Shaping a minibinder against a bacterial phosphomevalonate dehydratase small subunit-like domain-containing protein

The binder covers a largely hydrophobic patch of this target, where helices expose leucine, valine and proline side chains. Serines and an asparagine offer hydrogen bonds around the patch, and a neighboring strand presents an arginine and another leucine. The 90-residue binder lays its second and third helices across this surface.

Target sequence: MADDVIRCRGLVKGRAGGDALVAPTTLSFWGEVDPVTGRIIAPGHPLEGECLRGKVLVIRSTKGSSATPLVMGLAHQAGNAPVALVNTEVDSLAALGCVVNRIPMVAELDTDPFQAIKTGDYVLVDADEGTLVVTRSPEHSSRSV

Starting binder sequence: HRPRLERYVRRLLRETRGVLREARGLAEELAREGGDAVPFANILFDFIGVFEDTMRELSEEKNYPKKSLLAAILAYNKRALIARIEQVRQ

Backbone model:
Amino acid sequence: MADDVIRCRGLVKGRAGGDALVAPTTLSFWGEVDPVTGRIIAPGHPLEGECLRGKVLVIRSTKGSSATPLVMGLAHQAGNAPVALVNTEVDSLAALGCVVNRIPMVAELDTDPFQAIKTGDYVLVDADEGTLVVTRSPEHSSRSV
Amino acid sequence: HRPRLERYVRRLLRETRGVLREARGLAEELAREGGDAVPFANILFDFIGVFEDTMRELSEEKNYPKKSLLAAILAYNKRALIARIEQVRQ
């Protein structure tokens, strides 16, 4: 019994699921992400070394760099973009990058995602219906391997 | 001296101003609608400000490699804004 449903606002339409990468911080695609590898390269970032490919990214915001949509596009073209974005703060540049690259994006969650979602949980994002379905790390989580 | 880059930048700025006028009109429509549309209006207003800052920086930049990078950023963001406007109107 590991599924929780969180209500949210869909900012960019679509439906996608993946393992969550969760940090109660910002993440700037400009300078902190290598789009060629999909890895977070910022020294000291809670997610340093993690790869965005196939992941649901859960963060506060993308810091507002005007280069954000371009770098998201480069990552997407390389197959290394997150499959969905969950933000807790207003983030117009991330929304723009998500629209053009067809990455579902939600915000305004009815529950604190940094408490409700842990890195490694599976998250199904439905920005059309305004829901997140969180499945607690299954027996094949990173701790079980 | 890069006269081709300068001509491209002038055209890009002119075209972007046109897209921003359309975005502002849409943001004002959403704000007048109120309720659940207001967050989408606020996102558009915020992004218009970011565009205006980027356009000013581009127009003032003298370093050609940096000017070229700023132009690429603005051109990509212009295409993305067009896509957003189309999405909202559907």

At the start, binder helix 2 runs from a salt bridge between D36 and target R9 to two phenylalanines, F47 and F51, against target L96. On helix 3, binder Y76 and N77 hydrogen-bond to target N101 and the backbone of target S66, respectively. All structures and binding effects here are computed, not measured.

1. Incorporating F47A is predicted to boost affinity greatly over the starting design. The helix 2 phenylalanine lies against target S92 and L96, whereas alanine only grazes S92. Binder D46 now hydrogen-bonds to S92, and binder P39 reaches target E108. Removing the ring may let the helix settle more favorably. This design becomes the current lead.

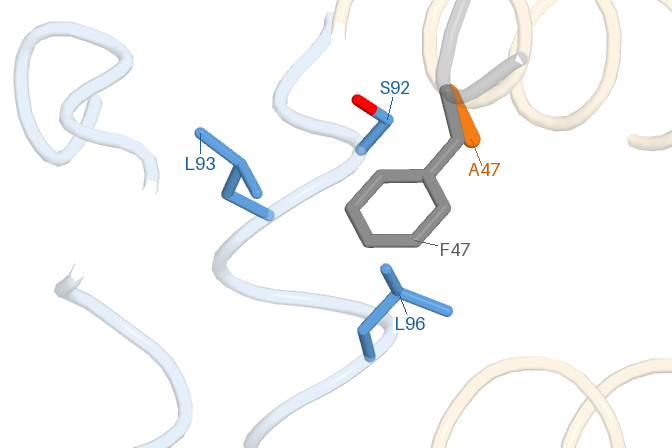
F47A near target S92, L93 and L96, with the old side chain gray, the new one orange and target residues blue. Throughout, dashed lines are the polar contacts of just the one model drawn; the text counts only contacts that most of the models share.

2. For the D46L variant, the predicted strength of binding shrinks sharply. Leucine at this helix 2 position meets target V90 but gives up the hydrogen bond to target S92, and binder Q87 loses its bond to the backbone of target L11. A hydrophobic contact seems a poor substitute for the polar pairing.

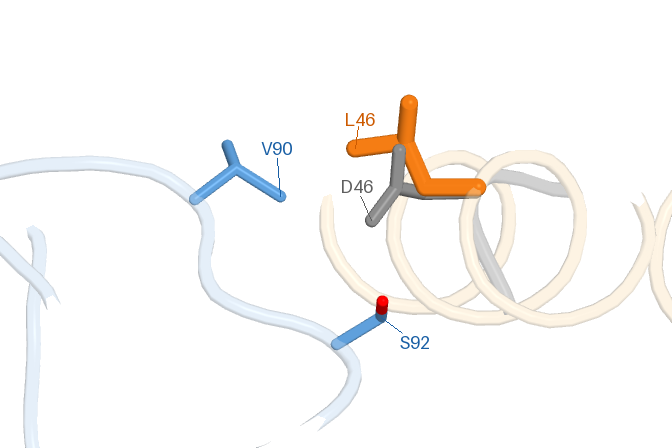
D46L with target V90 and S92.

3. The computed verdict on F51V/N77F is a much impaired binder. In the current lead, F51 touches target L96, while N77 bonds to the target S66 backbone and rests on target P69. The variant cannot be placed reliably. Phenylalanine cannot make asparagine's hydrogen bond, but either mutation could be responsible.

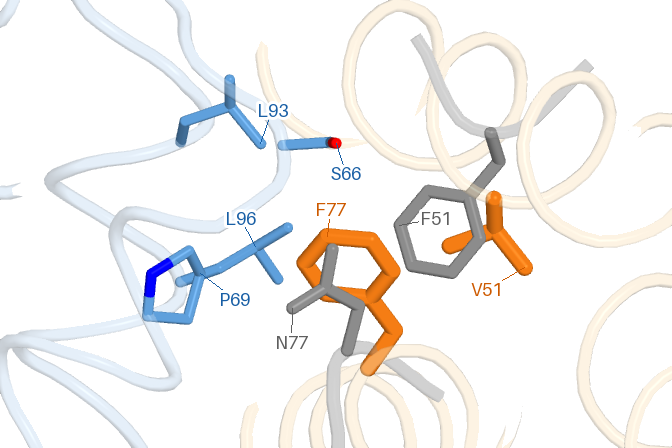
F51V/N77F with target S66, P69, L93 and L96.

4. Incorporating A47R/R84I is expected to reduce affinity greatly. R47 hydrogen-bonds to target S92 and contacts target L93 and L96. On helix 3, I84 meets target A95, L96 and V99 but lacks arginine's bond to the target L11 backbone. Renewed bulk at binder position 47 is a plausible cause, given design 1, though the mutations are not separated.

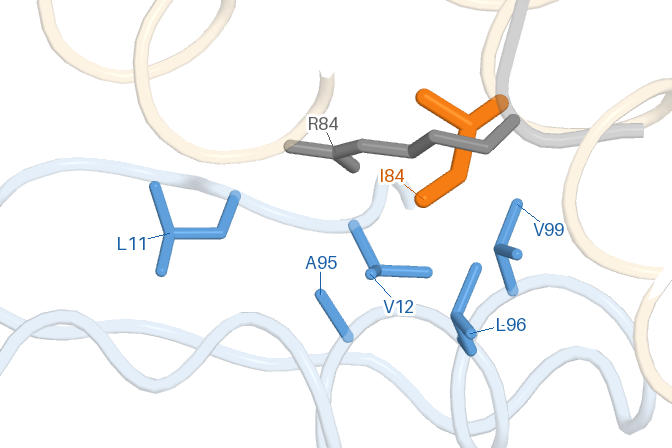
R84I with target L11, V12, A95, L96 and V99.

5. For I73Y/Q87Y, modelled binding weakens drastically. In the current lead, helix 3 sets I73 against target S66 and A67, and Q87 against target V99 and the L11 backbone. Two tyrosines may be hard to accommodate, but without a dependable model of the complex, contacts cannot explain the loss.

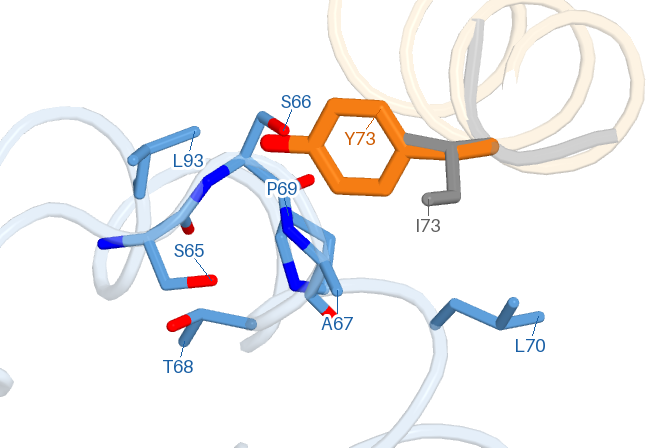
I73Y laid onto the earlier design's pose, near target S66, A67, P69 and L70.

6. For I43V/D46L, the predicted verdict is a far poorer binder. Shortening I43 on helix 2 keeps its contact with target S92 but loses target L11. Binder L46 again trades the S92 hydrogen bond for target V90. Since D46L alone is very costly, the valine's share is unclear.

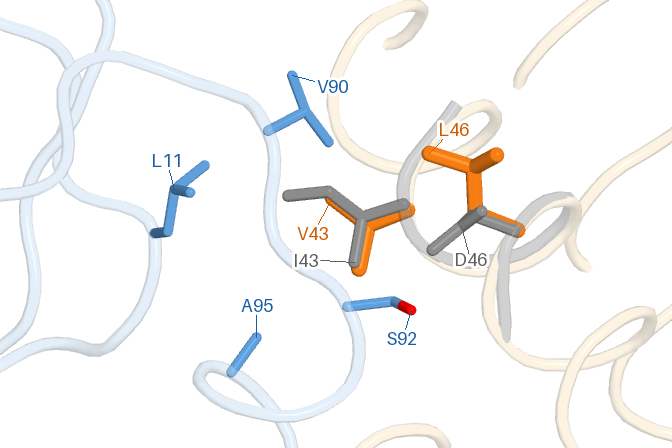
I43V/D46L with target L11, V90, S92 and A95.

7. Incorporating Y76M is predicted to cut affinity steeply. The tyrosine spreads over target P69, L70 and V100 and hydrogen-bonds to target N101. With methionine, no trustworthy binding arrangement emerges. This single mutation suggests that the ring, its hydroxyl or both help anchor helix 3.

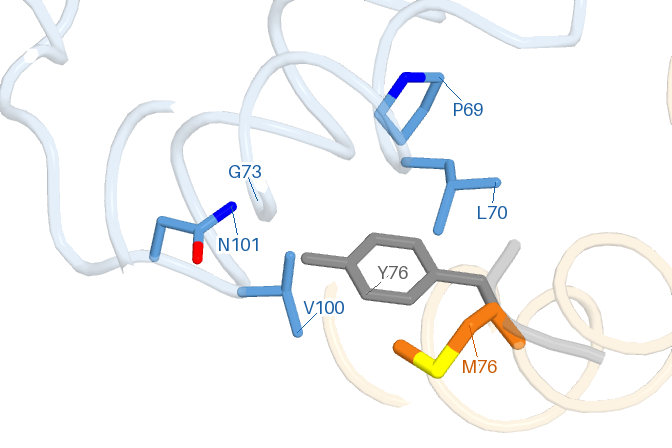
Y76M laid onto the earlier design's pose, near target P69, L70, V100 and N101.

8. For F40V/Y76M, the computed strength of binding falls far below the current lead's. Here M76 does reach target P69, L70 and V100, but without the N101 bond. On helix 2, V40 loses phenylalanine's contact with target L11 and finds no stable replacement. Y76M could account for the decline by itself.

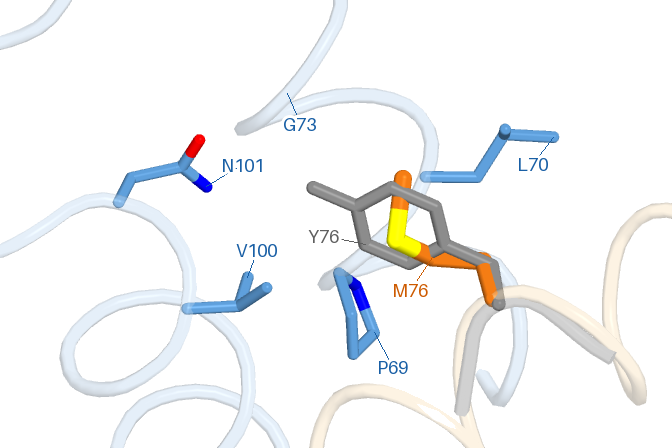
Y76M with target P69, L70, G73, V100 and N101.

9. The predicted verdict on V50S/F51L is an improved binder. On helix 2, serine keeps valine's contact with target L93, and leucine only brushes target L96, where phenylalanine pressed against it. Binder A47 now reaches L96, and binder F40 reaches target R9. Less bulk may again improve how the helix sits. Both mutations join F47A in the current lead.

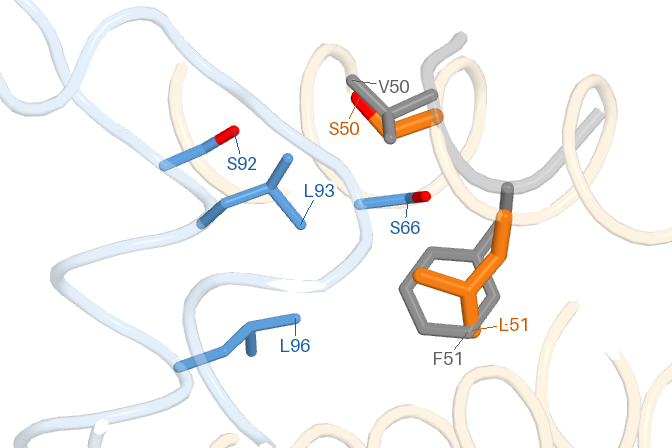
V50S/F51L with target S66, S92, L93 and L96.

10. Incorporating L51F is expected to reduce affinity. The restored ring regains target L96, but binder A47 loses that residue, and binder F40 loses target R9 and L11. This reversal isolates position 51: alongside S50, leucine is preferred, apparently because the larger ring compromises contacts elsewhere along the helix.

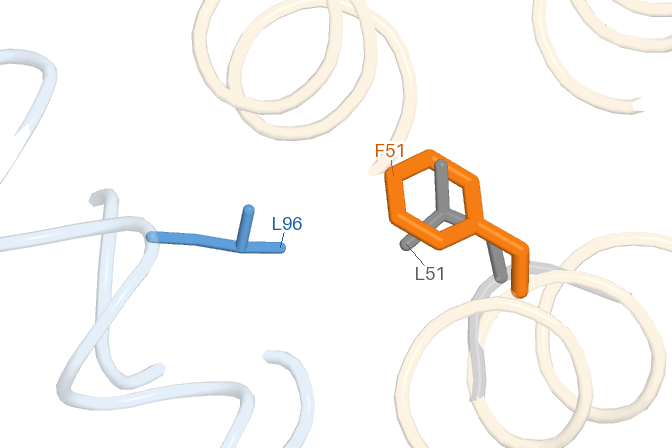
L51F with target L96.

11. For A80Q/A83M, predicted binding weakens severely. In the current lead, A80 nestles against target L96 and V100, while A83 skims target V99 and V100. The variant has no reliable placement. Longer side chains may hold helix 3 off the surface, although neither mutation can be singled out.

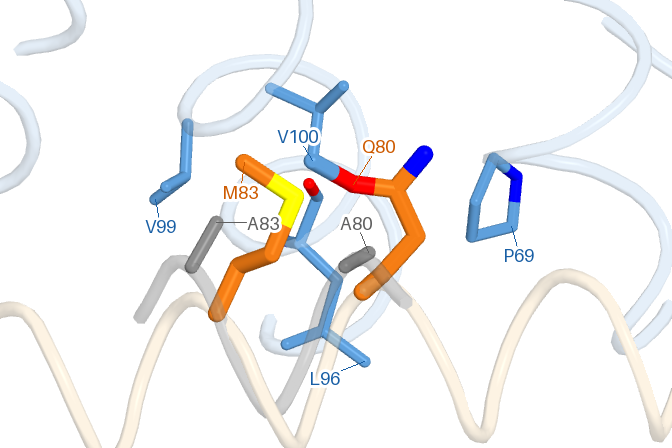
A80Q/A83M with target P69, L96, V99 and V100.

12. For L51F/A83L, the computed verdict is an impaired binder. F51 and L83 make fuller contact with target L96 and V100, respectively, yet binder A47 loses target L96 and binder R84 loses target V99. L51F alone already lowers predicted affinity, so this says little against leucine at position 83.

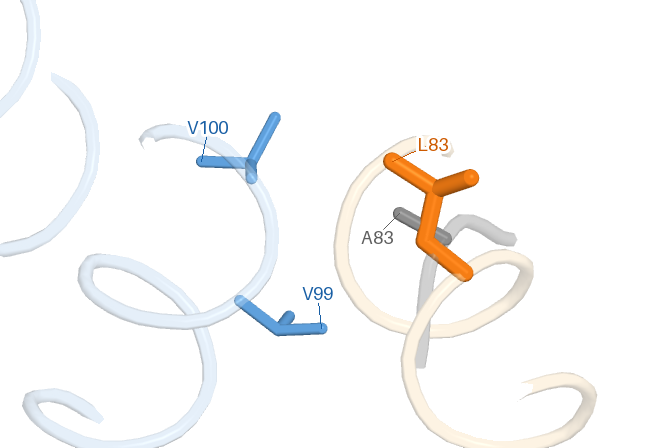
A83L with target V99 and V100.

13. Incorporating P39Q/N77S is predicted to reduce affinity greatly. On helix 2, glutamine exchanges proline's contact with target R9 for a hydrogen bond to target E108. Binder S77 loses asparagine's bond to the target S66 backbone and scarcely reaches target P69. Serine is probably too short here, though P39Q may also contribute.

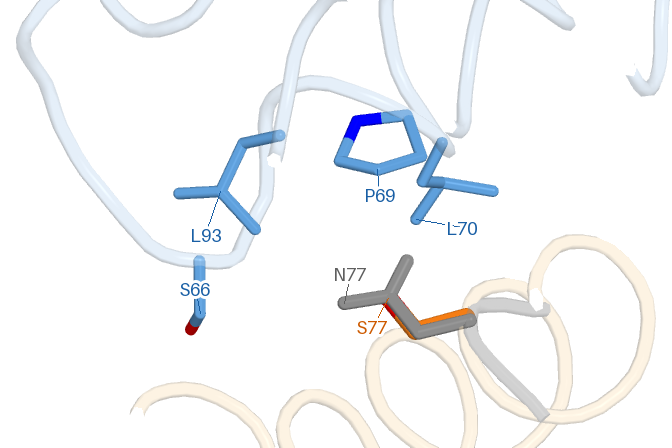
N77S with target S66, P69, L70 and L93.

14. For P39V/R84F, the predicted strength of binding grows. Valine keeps proline's contact with target R9 and adds target L11 and V90. Phenylalanine stays on target L96 and V99 while giving up arginine's bond to the L11 backbone, and binder Q87 gains a bond to the target K13 backbone. Both new side chains plausibly suit their hydrophobic surroundings, so the credit goes to the pair, which enters the current lead.

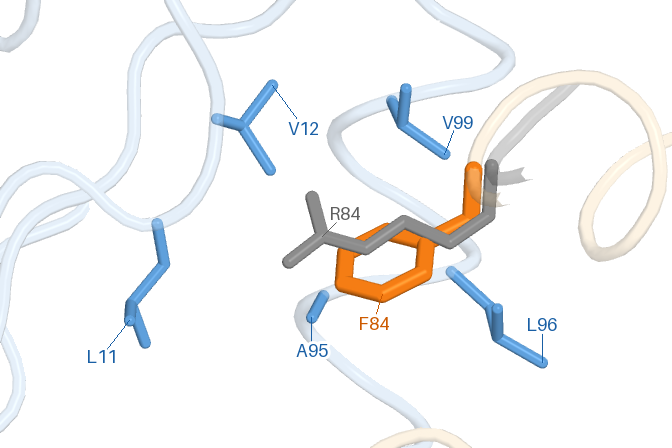
R84F with target L11, V12, A95, L96 and V99.

15. The modelled verdict on F40R is a roughly equivalent binder. Arginine replaces the ring's contact with target L11 by a hydrogen bond to the target G10 backbone, but brings a positive charge near target R9. Gain and cost may cancel. The current lead keeps F40.

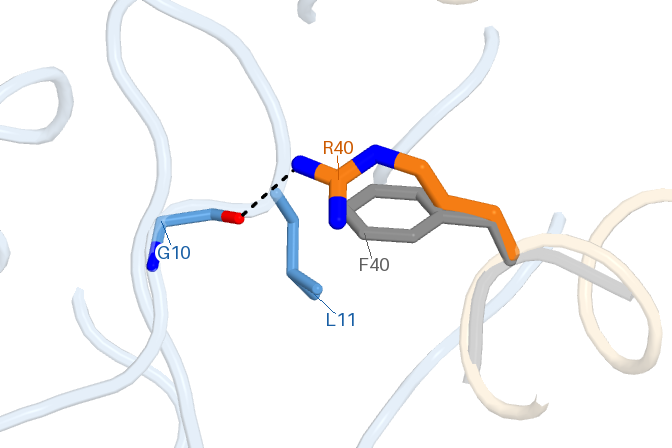
F40R with target G10 and L11.

16. Incorporating R79K/Q87H is expected to leave affinity about the same. On helix 3, lysine meets target V100 more fully than arginine does. Histidine preserves glutamine's contacts with target V12 and V99 and its bond to the K13 backbone, but no longer lies against K13. Binder A83 also loses target V99. These small exchanges seem to balance, and neither mutation is carried forward.

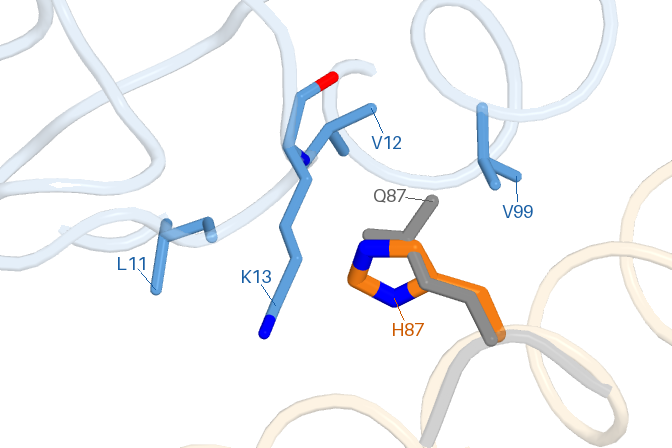
Q87H with target L11, V12, K13 and V99.

The best design overall is design 14, which carries P39V/F47A/V50S/F51L/R84F. Its interface is modelled with confidence, and it is predicted to bind far better than the start.

Final binder sequence: HRPRLERYVRRLLRETRGVLREARGLAEELAREGGDAVVFANILFDAIGSLEDTMRELSEEKNYPKKSLLAAILAYNKRALIAFIEQVRQ

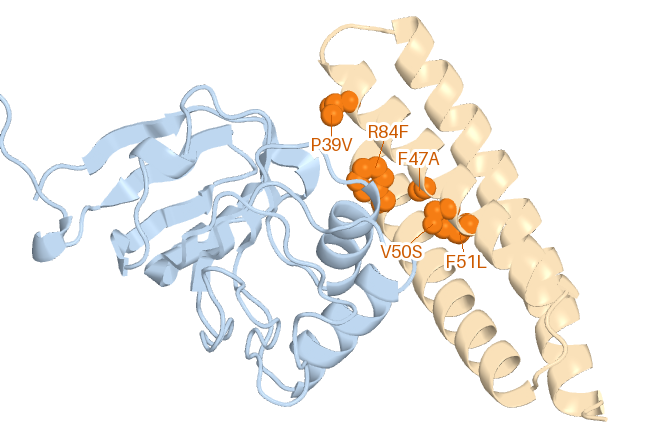
The final complex, with the target pale blue, the binder pale orange and side chains that differ from the start as orange spheres.

On binder helix 2, the predictions favor modest bulk facing target L96: alanine at 47, and leucine over phenylalanine at 51. They also favor D46 as a hydrogen-bond partner for target S92. In the best design, binder D36 pairs with target R9, and hydrophobic V39, F40 and I43 cover target L11, although position 40 also tolerates arginine.

On binder helix 3, the predictions favor Y76, which combines hydrophobic coverage with a bond to target N101. Evidence from paired mutations supports asparagine at 77 for the target S66 backbone, isoleucine at 73, a small residue at 80, phenylalanine at 84, and glutamine or histidine at 87 for the target K13 backbone. The changes to avoid, by these predictions, are those that remove the hydrogen bonds of binder positions 46, 76 and 77, or crowd target L96 from binder positions 47, 51 and probably 80.